Researcher: An isoleucine on a strand of the target, a bacterial Rieske domain-containing protein, lies at the centre of this site. The binder is a nanobody, numbered sequentially along its chain.

Target: MTSDTRLRRIDLLALADLPDGTMQMAFVDGIDQVIVIHTGGTVRAFQGICTHEYFELDKGFLTGGGSPGPDGRPVGTITCALHLSRFDLADGEALDPPAELPLMAYPVIIEDGRVLIEVPEGPLPVNE

Starting design: EVQLVESGGGLVQAGGSLRLSCVASGIDFAYHQLAWYRQPPGNERDWVATIYDSVTYYADSVKGRFTVSRDNAKNTLYLQMNSLEPEDTATYYCWDDYYMIWGQGTLVTVSS

In silico complex, binder last:
Amino acid sequence: MTSDTRLRRIDLLALADLPDGTMQMAFVDGIDQVIVIHTGGTVRAFQGICTHEYFELDKGFLTGGGSPGPDGRPVGTITCALHLSRFDLADGEALDPPAELPLMAYPVIIEDGRVLIEVPEGPLPVNE
Amino acid sequence: EVQLVESGGGLVQAGGSLRLSCVASGIDFAYHQLAWYRQPPGNERDWVATIYDSVTYYADSVKGRFTVSRDNAKNTLYLQMNSLEPEDTATYYCWDDYYMIWGQGTLVTVSS
């Protein structure tokens, strides 16, 4: 029975340091990279490395498009600068080759002005 | 099963006030990114207000009149609506971004 996976909360950064329209790389356990993106009034977190080849996503670009959000407007995308694959900010899905695997998404909570992720104990899952 | 249920809508005269509630069941939505949206008759759903724990943002059309708040102990999100105008007439929806789910909506009608 897998319903009892233990979760941990990992503090990544201050919300005040992540204005809307921006993104920032954070590190978990000193090594795992998490890209934190504040766009359209929502904060999301994903694996920080492109799924096609190793490349830090904070060196890429926030772009338009993506799935409709709650108001029917596109949520946006992040574009990896290496081969210009886009990923949907709703769920991390790869929208353009050469990337095929989605960015792993990490659920976000915000507590006392801090952005945290809520993930299983152990190494962060990453698609590559 | 995760559900959001809005309440507190109704008919009110212009200049009046209402307080909407959204209660979550099946989950604890403390510290989730939560929002209110509204859908005027015959129009698309529009963003109204967002709350990240205690930090709040508002659409320009409601600033100074509406206040979003939450009571984590009661697992409830609120929208206090003051100085209501006929243009505020809409079905109001609660949104939880963690689960990406909507409530069923509560109708607010503001008469002149």
């Amino acid at each position: 029975m897998t319903s009892d996976t233990r979760l941990r909360r990992i503090d990544l950064l201050a919300l005040a340091d992540l204005p809307d329209g921006t993104m920032q790389m954070a590190f978990v356990d000193g090594i795992d990279q998490v890209i934190v993106i504040h766009t359209g009034g929502t904060v999301r977190a994903f694996q920080g490395i492109c799924t096609h080849e190793y490349f830090e996503l904070d060196k890429g670009f926030l772009t338009g498009g993506g799935s409709p959000g709650p108001d029917g407007r596109p949520v946006g995308t992040i574009t990896c600068a290496l081969h210009l694959s886009r990923f949907d900010l709703a769920d991390g899905e790869a929208l353009d080759p050469p990337a095929e695997l989605p960015l792993m998404a990490y659920p976000v909570i915000i507590e006392d002005g801090r952005v945290l992720i809520e993930v299983p104990e152990g190494p962060l899952p990453v698609n590559e | 099963e995760v559900q959001l249920v809005e309440s507190g809508g109704g008919l009110v005269q212009a200049g009046g006030s209402l307080r909407l509630s959204c209660v979550a069941s099946g989950i604890d939505f403390a510290y989730h990114q939560l929002a209110w949206y509204r859908q005027p008759p015959g129009n698309e759903r529009d963003w109204v207000a967002t709350i990240y724990d205690s930090v709040t943002y508002y659409a320009d059309s409601v600033k100074g009149r509406f206040t979003v708040s939450r009571d984590n102990a009661k697992n409830t999100l609120y929208l206090q609506m003051n100085s209501l105008e006929p243009e505020d007439t809409a079905t109001y929806y609660c949104w939880d971004d963690y689960y990406m789910i909507w409530g069923q909506g509560t109708l607010v009608t503001v008469s002149s």

How do they meet?

Modeller: That isoleucine is the target's Ile110, and the binder's CDR1 and CDR2 gather around it. CDR3 reaches the target's Arg44 and Glu118, while framework aromatics rest against its loop at Pro70. All structures and effects here are computed by structure prediction, not measured. Each variant is compared with the template, the best design so far.

Researcher: Where does Q33F/Y98L stand relative to the template?

Modeller: Behind it, by prediction. In the template, CDR1's Gln33 hydrogen-bonds to the backbone of the target's Val43, and CDR3's Tyr98 to its Glu118. Neither new side chain can form such bonds. The variant has no reliable pose, and either mutation could be responsible.

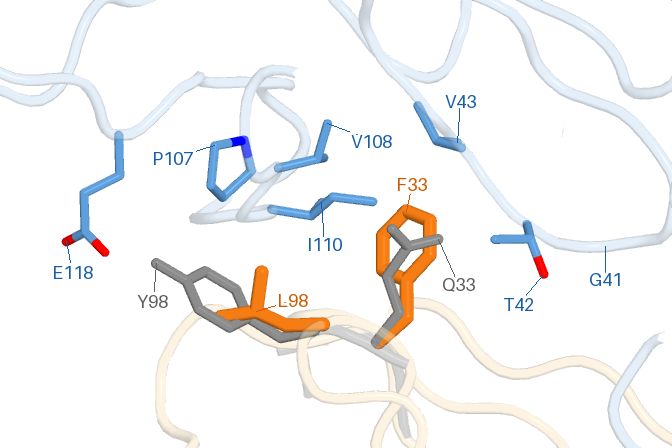
Q33F/Y98L overlaid on the template's pose near Val43 and Glu118, with old side chains gray, new ones orange and target residues blue. Only one of the repeated predictions is pictured each time, with dashes for its possible hydrogen bonds; the text counts only contacts that most of the models share.

Researcher: Is Y52H/D97L predicted to be the better binder?

Modeller: No, predicted worse. CDR2's Tyr52 lies against the target's Leu15, Gly41 and Ile110 and hydrogen-bonds to its His38, while CDR3's Asp97 forms a salt bridge with its Arg44. Histidine is smaller and more polar than tyrosine, and leucine is uncharged, but an uncertain pose leaves the cause open.

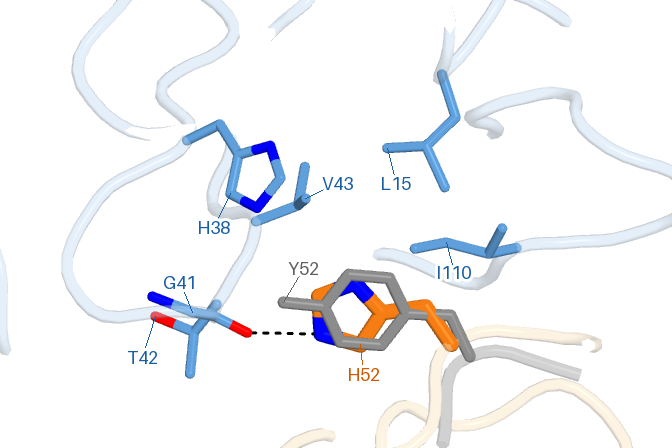
Y52H beside the target's Leu15, His38 and Ile110.

Researcher: Is Y52V/M100F a stronger binder, a weaker one, or no change?

Modeller: Essentially no predicted change, so the template stays. Val52 keeps only the contact with the target's Ile110, Phe100 in CDR3 merely grazes its Arg44 and Ala90, and the binder's Gln33 and Asp97 pick up its Thr42. The tyrosine's wider contacts may be dispensable, unless these gains mask their loss.

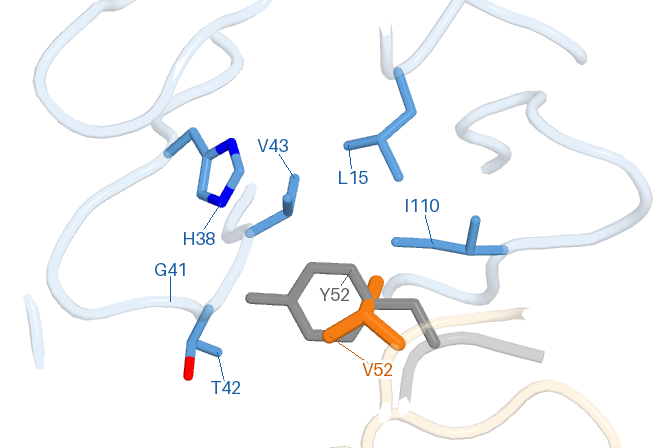
Y52V near the target's His38, Thr42 and Ile110.

Researcher: What happens to binding with D53G/Y98R?

Modeller: It is predicted to deteriorate sharply. CDR2's Asp53 rests on the target's Ile110 and hydrogen-bonds to the backbone of its Asp112. Glycine removes that side chain, while arginine replaces the ring lying on the target's Pro107 and Ile109. No dependable placement emerges.

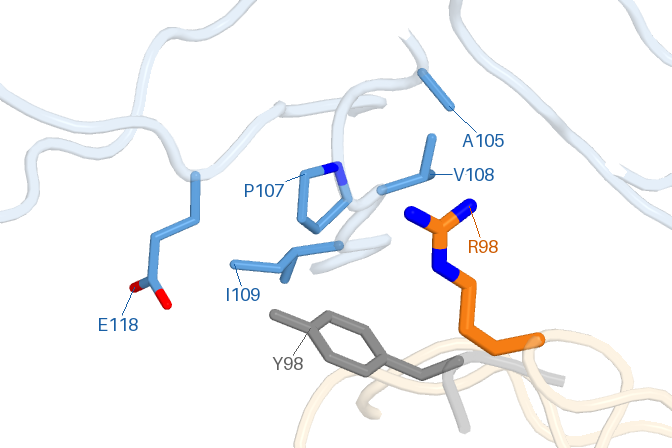
Y98R near the target's Pro107, Ile109 and Glu118.

Researcher: How does Q33W/Y98R compare with the template?

Modeller: Far behind in the prediction, with no clear pose. Tryptophan may be too bulky where Gln33 fits against the target's Val43 and Ile110, but the loss of the binder's Tyr98 could equally explain it.

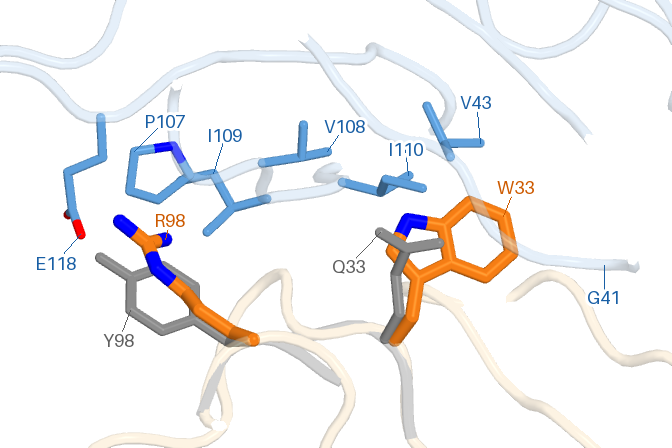
Q33W/Y98R overlaid on the template's pose near the target's Val43, Ile110 and Glu118.

Researcher: Is D53N expected to bind better?

Modeller: No, predicted worse. The binder's Asp53 sits near the target's Asp112, so removing a like charge looks attractive, yet the pose becomes uncertain. One inference is that the carboxylate accepts backbone hydrogen bonds from this loop better than an amide does, outweighing the repulsion.

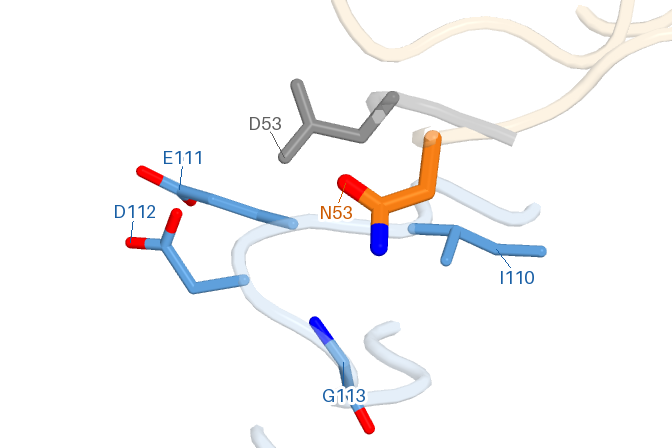
D53N beside the target's Ile110, Asp112 and Gly113.

Researcher: Stronger, weaker or unchanged for D53E/Y98W?

Modeller: Much weaker, as modelled. Glutamate keeps the charge but may overshoot the backbone of the target's Asp112. Tryptophan stays aromatic but lacks the hydroxyl suited to the target's Glu118. Without a trustworthy pose, these remain possibilities.

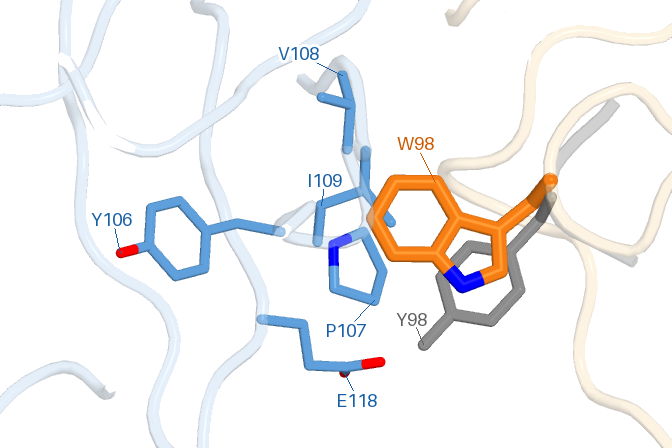
Y98W overlaid on the template's pose near the target's Pro107, Ile109 and Glu118.

Researcher: What does Y52F/D53E do to binding?

Modeller: Binding probably deteriorates, and the prediction settles on no firm arrangement. Phenylalanine cannot hydrogen-bond to the target's His38, but neither can the valine tolerated earlier. That casts some suspicion on the binder's longer Glu53 without isolating it.

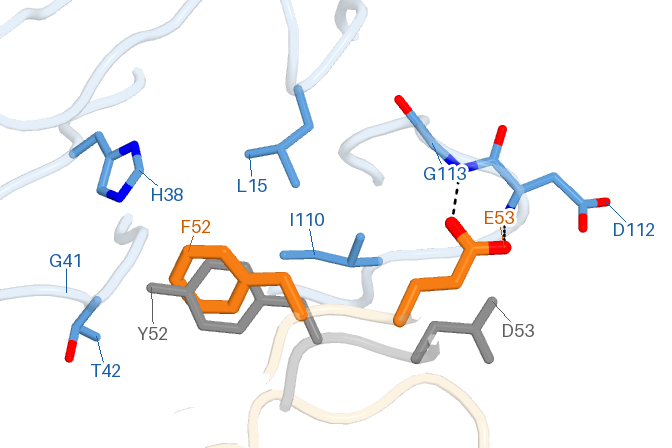
Y52F/D53E near the target's His38, Ile110 and Asp112.

Researcher: Where does D53W/D97N stand?

Modeller: Far behind the template, by prediction. A large ring replaces the small acid at the target's Asp112 loop, and asparagine gives up the charge paired with its Arg44. The pose is too uncertain to apportion the loss.

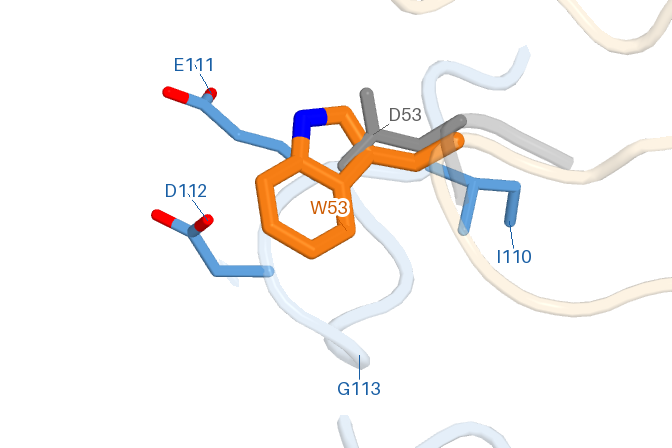
D53W beside the target's Ile110, Glu111 and Asp112.

Researcher: Is Y31I/Y98R predicted to bind better?

Modeller: No, far worse, with no reliable pose. CDR1's Tyr31 covers the target's Ile109 and Glu111 and forms a backbone-to-backbone hydrogen bond with its Ile110. Isoleucine could keep that bond in principle. Every variant with Y98R so far fares badly, so this says little about Y31I.

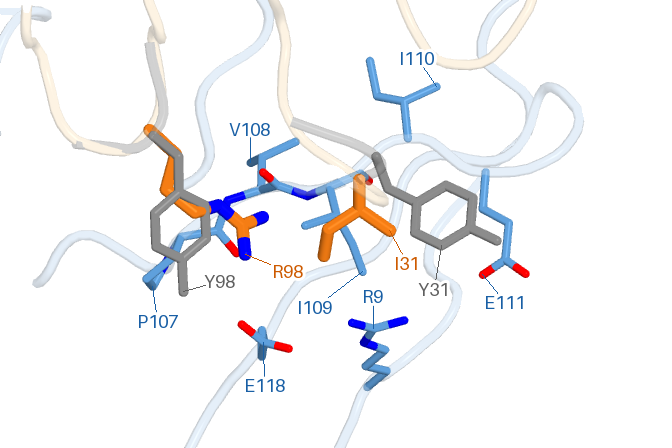
Y31I/Y98R overlaid on the template's pose near the target's Ile109, Ile110 and Glu111.

Researcher: Which bin takes Y52L/V55A: stronger, weaker or no change?

Modeller: Stronger in the prediction, and it becomes the template. Leu52 gives up the target's Leu15, His38 and Gly41 and touches just Ile110, a natural aliphatic partner. CDR2's position 55 has no lasting target contact before or after. The contacts don't explain the gain, and neither mutation can take sole credit.

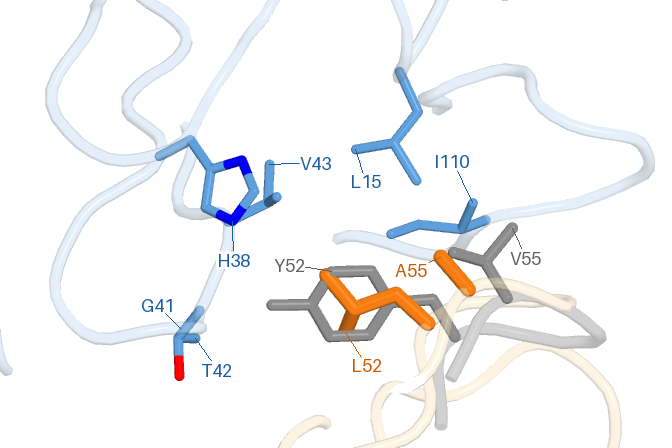
The Y52L/V55A variant near the target's Leu15, His38 and Ile110.

Researcher: What happens when the binder carries D97Q?

Modeller: Binding probably improves, and the mutation is carried forward. Gln97 trades the salt bridge with the target's Arg44 for packing against its Thr42, although the binder's Tyr98 loses some packing on the target's Glu118. A longer, neutral side chain may suit the threonine better, and an exposed salt bridge can be worth little once the cost of shedding water is paid.

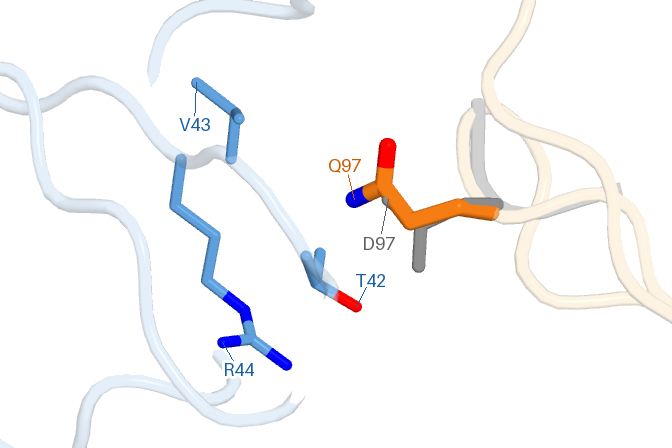
D97Q beside the target's Thr42, Val43 and Arg44.

Researcher: How does F29I/M100E stand against that template?

Modeller: Ahead in the prediction, so both mutations are kept. Met100 only brushes the target's Ala90, whereas Glu100 forms salt bridges with its Arg44 and Arg73. CDR1's position 29 makes no persistent contact either way. The new charge pairing is the likelier cause, though an indirect effect of the binder's Ile29 remains possible.

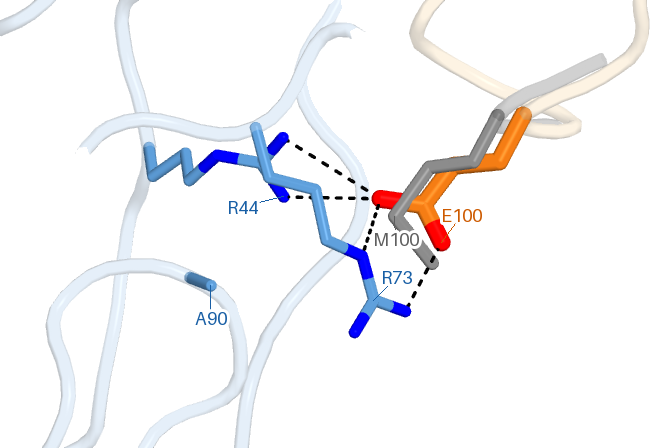
M100E near the target's Arg44, Arg73 and Ala90.

Researcher: Is E100Q predicted to be the better binder?

Modeller: No, predicted worse. Gln100 loses the salt bridges to the target's arginines and only skims its Ala90. Glutamine is nearly the same shape as glutamate, so this single mutation points to the negative charge as what matters.

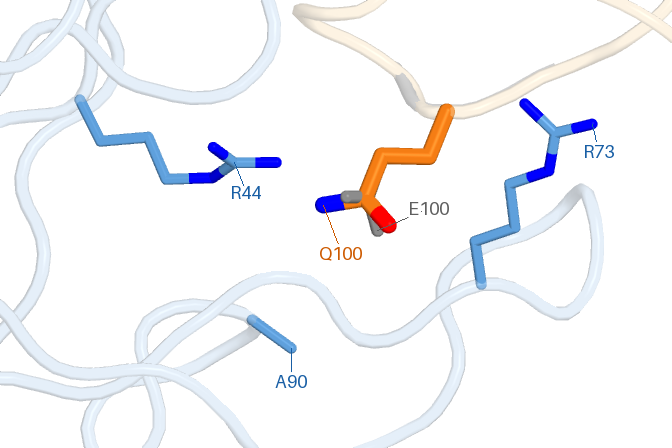
E100Q near the target's Arg44, Arg73 and Ala90.

Researcher: Stronger, weaker or no change for Q97D?

Modeller: Weaker, as computed. Asp97 hardly reaches the target's Thr42 and does not recover its salt bridge, while the binder's Gln33 and Trp95 also lose Thr42. Glutamine appears to support the packing around that threonine, and an acid may be redundant with the binder's Glu100 already serving the target's Arg44.

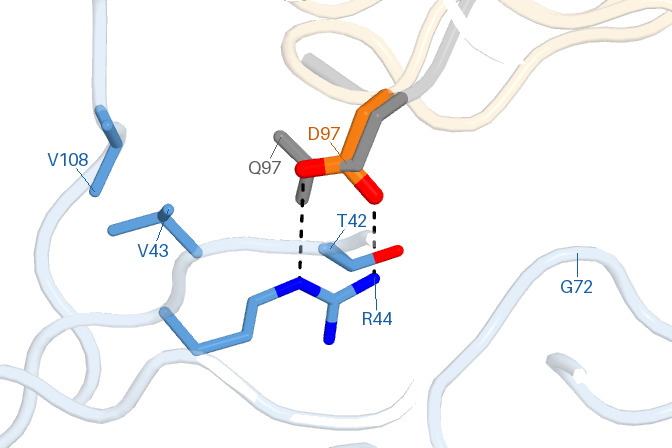
Q97D near the target's Thr42, Arg44 and Gly72.

Researcher: What does Y98R alone do to binding?

Modeller: It is predicted to deteriorate greatly. The template's Tyr98 spans the target's Pro107, Val108, Ile109 and Glu118, hydrogen-bonding to the last. Arg98 retains only Pro107 and forms no salt bridge with the nearby glutamate. The binder's Gln33 also slips off the target's Thr42. A flexible, charged chain seems a poor substitute for a broad ring on this largely nonpolar patch.

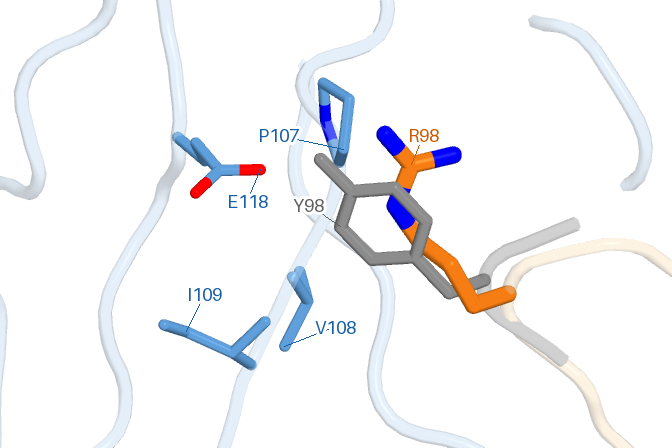
Y98R beside the target's Pro107, Val108, Ile109 and Glu118.

Researcher: Where does L52I/Y98D stand?

Modeller: Far behind, by prediction, with no credible pose. Isoleucine shifts the branch point of the side chain facing the target's Ile110. Aspartate removes the ring and would bring a like charge toward its Glu118. That looks the harsher change, but the two are not separated.

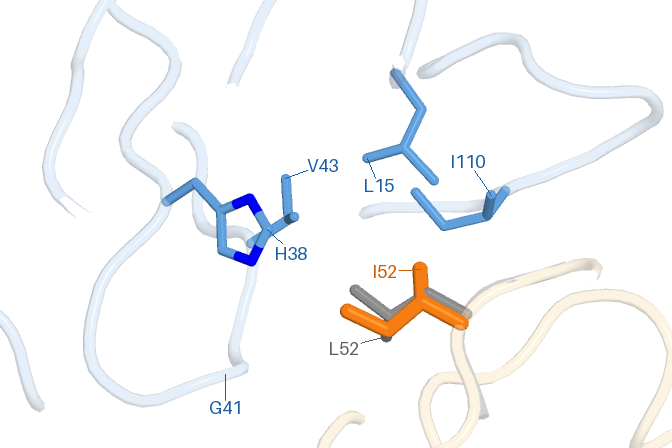
L52I near the target's His38, Val43 and Ile110.

Researcher: Is Y98H expected to bind better?

Modeller: No, predicted far worse. His98 touches the target's Ile109 and hydrogen-bonds to the backbone of its Val108, but loses Pro107 and Glu118. The binder's Asp53 also loses packing on the target's Asp112. An aromatic ring alone is apparently not enough, and tyrosine's reach and hydroxyl may both matter.

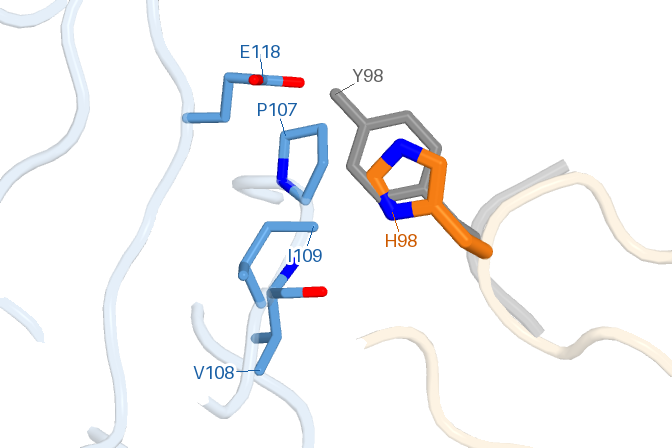
Y98H beside the target's Val108, Ile109 and Glu118.

Researcher: Stronger, weaker or unchanged for Q33F/L52H?

Modeller: Much weaker in the prediction, and its placement is uncertain. Phe33 cannot supply glutamine's side-chain hydrogen bond to the backbone of the target's Val43, and His52 puts a polar ring where leucine meets its Ile110. Either could contribute.

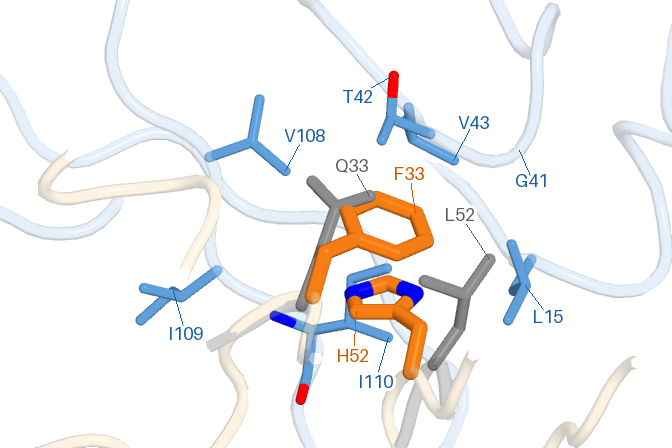
Q33F/L52H overlaid on the template's pose near the target's Thr42, Val43 and Ile110.

Researcher: Which design comes out best overall?

Modeller: The one carrying F29I/Y52L/V55A/D97Q/M100E. It is predicted to bind far better than the start, with a confidently modelled interface.

Final design: EVQLVESGGGLVQAGGSLRLSCVASGIDIAYHQLAWYRQPPGNERDWVATILDSATYYADSVKGRFTVSRDNAKNTLYLQMNSLEPEDTATYYCWDQYYEIWGQGTLVTVSS

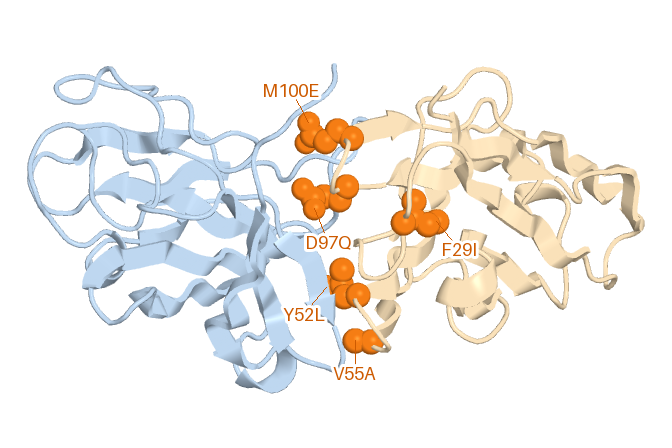
The final complex, with the target pale blue, the binder pale orange and side chains that differ from the start as orange spheres.

Researcher: What does this target want from a binder?

Modeller: The predictions favor tyrosine at binder position 98, covering the target's Pro107 to Ile109 and hydrogen-bonding to its Glu118. They favor aspartate at 53 against the backbone of the target's Asp112 and Gly113, neutral glutamine at 97 against its Thr42, and glutamate at 100 facing its Arg44 and Arg73. Single mutations support each of these.

Less firmly, since these change only in pairs, they favor leucine at binder position 52 on the target's Ile110, Gln33 bonded to the backbone of its Val43, and Tyr31 along its Ile110 strand. The binder's Tyr37, Trp47, Trp95 and Trp102 rest on the target's loop from Pro68 to Gly72, but no variant tests them.

The predictions argue against replacing the binder's Tyr98, neutralizing its Asp53 or Glu100, putting aspartate at 97 and, tentatively, putting a bulky ring at 33. A charge seems to help according to exactly where it lands, so a nearby opposite charge on the target is not reason enough to add one.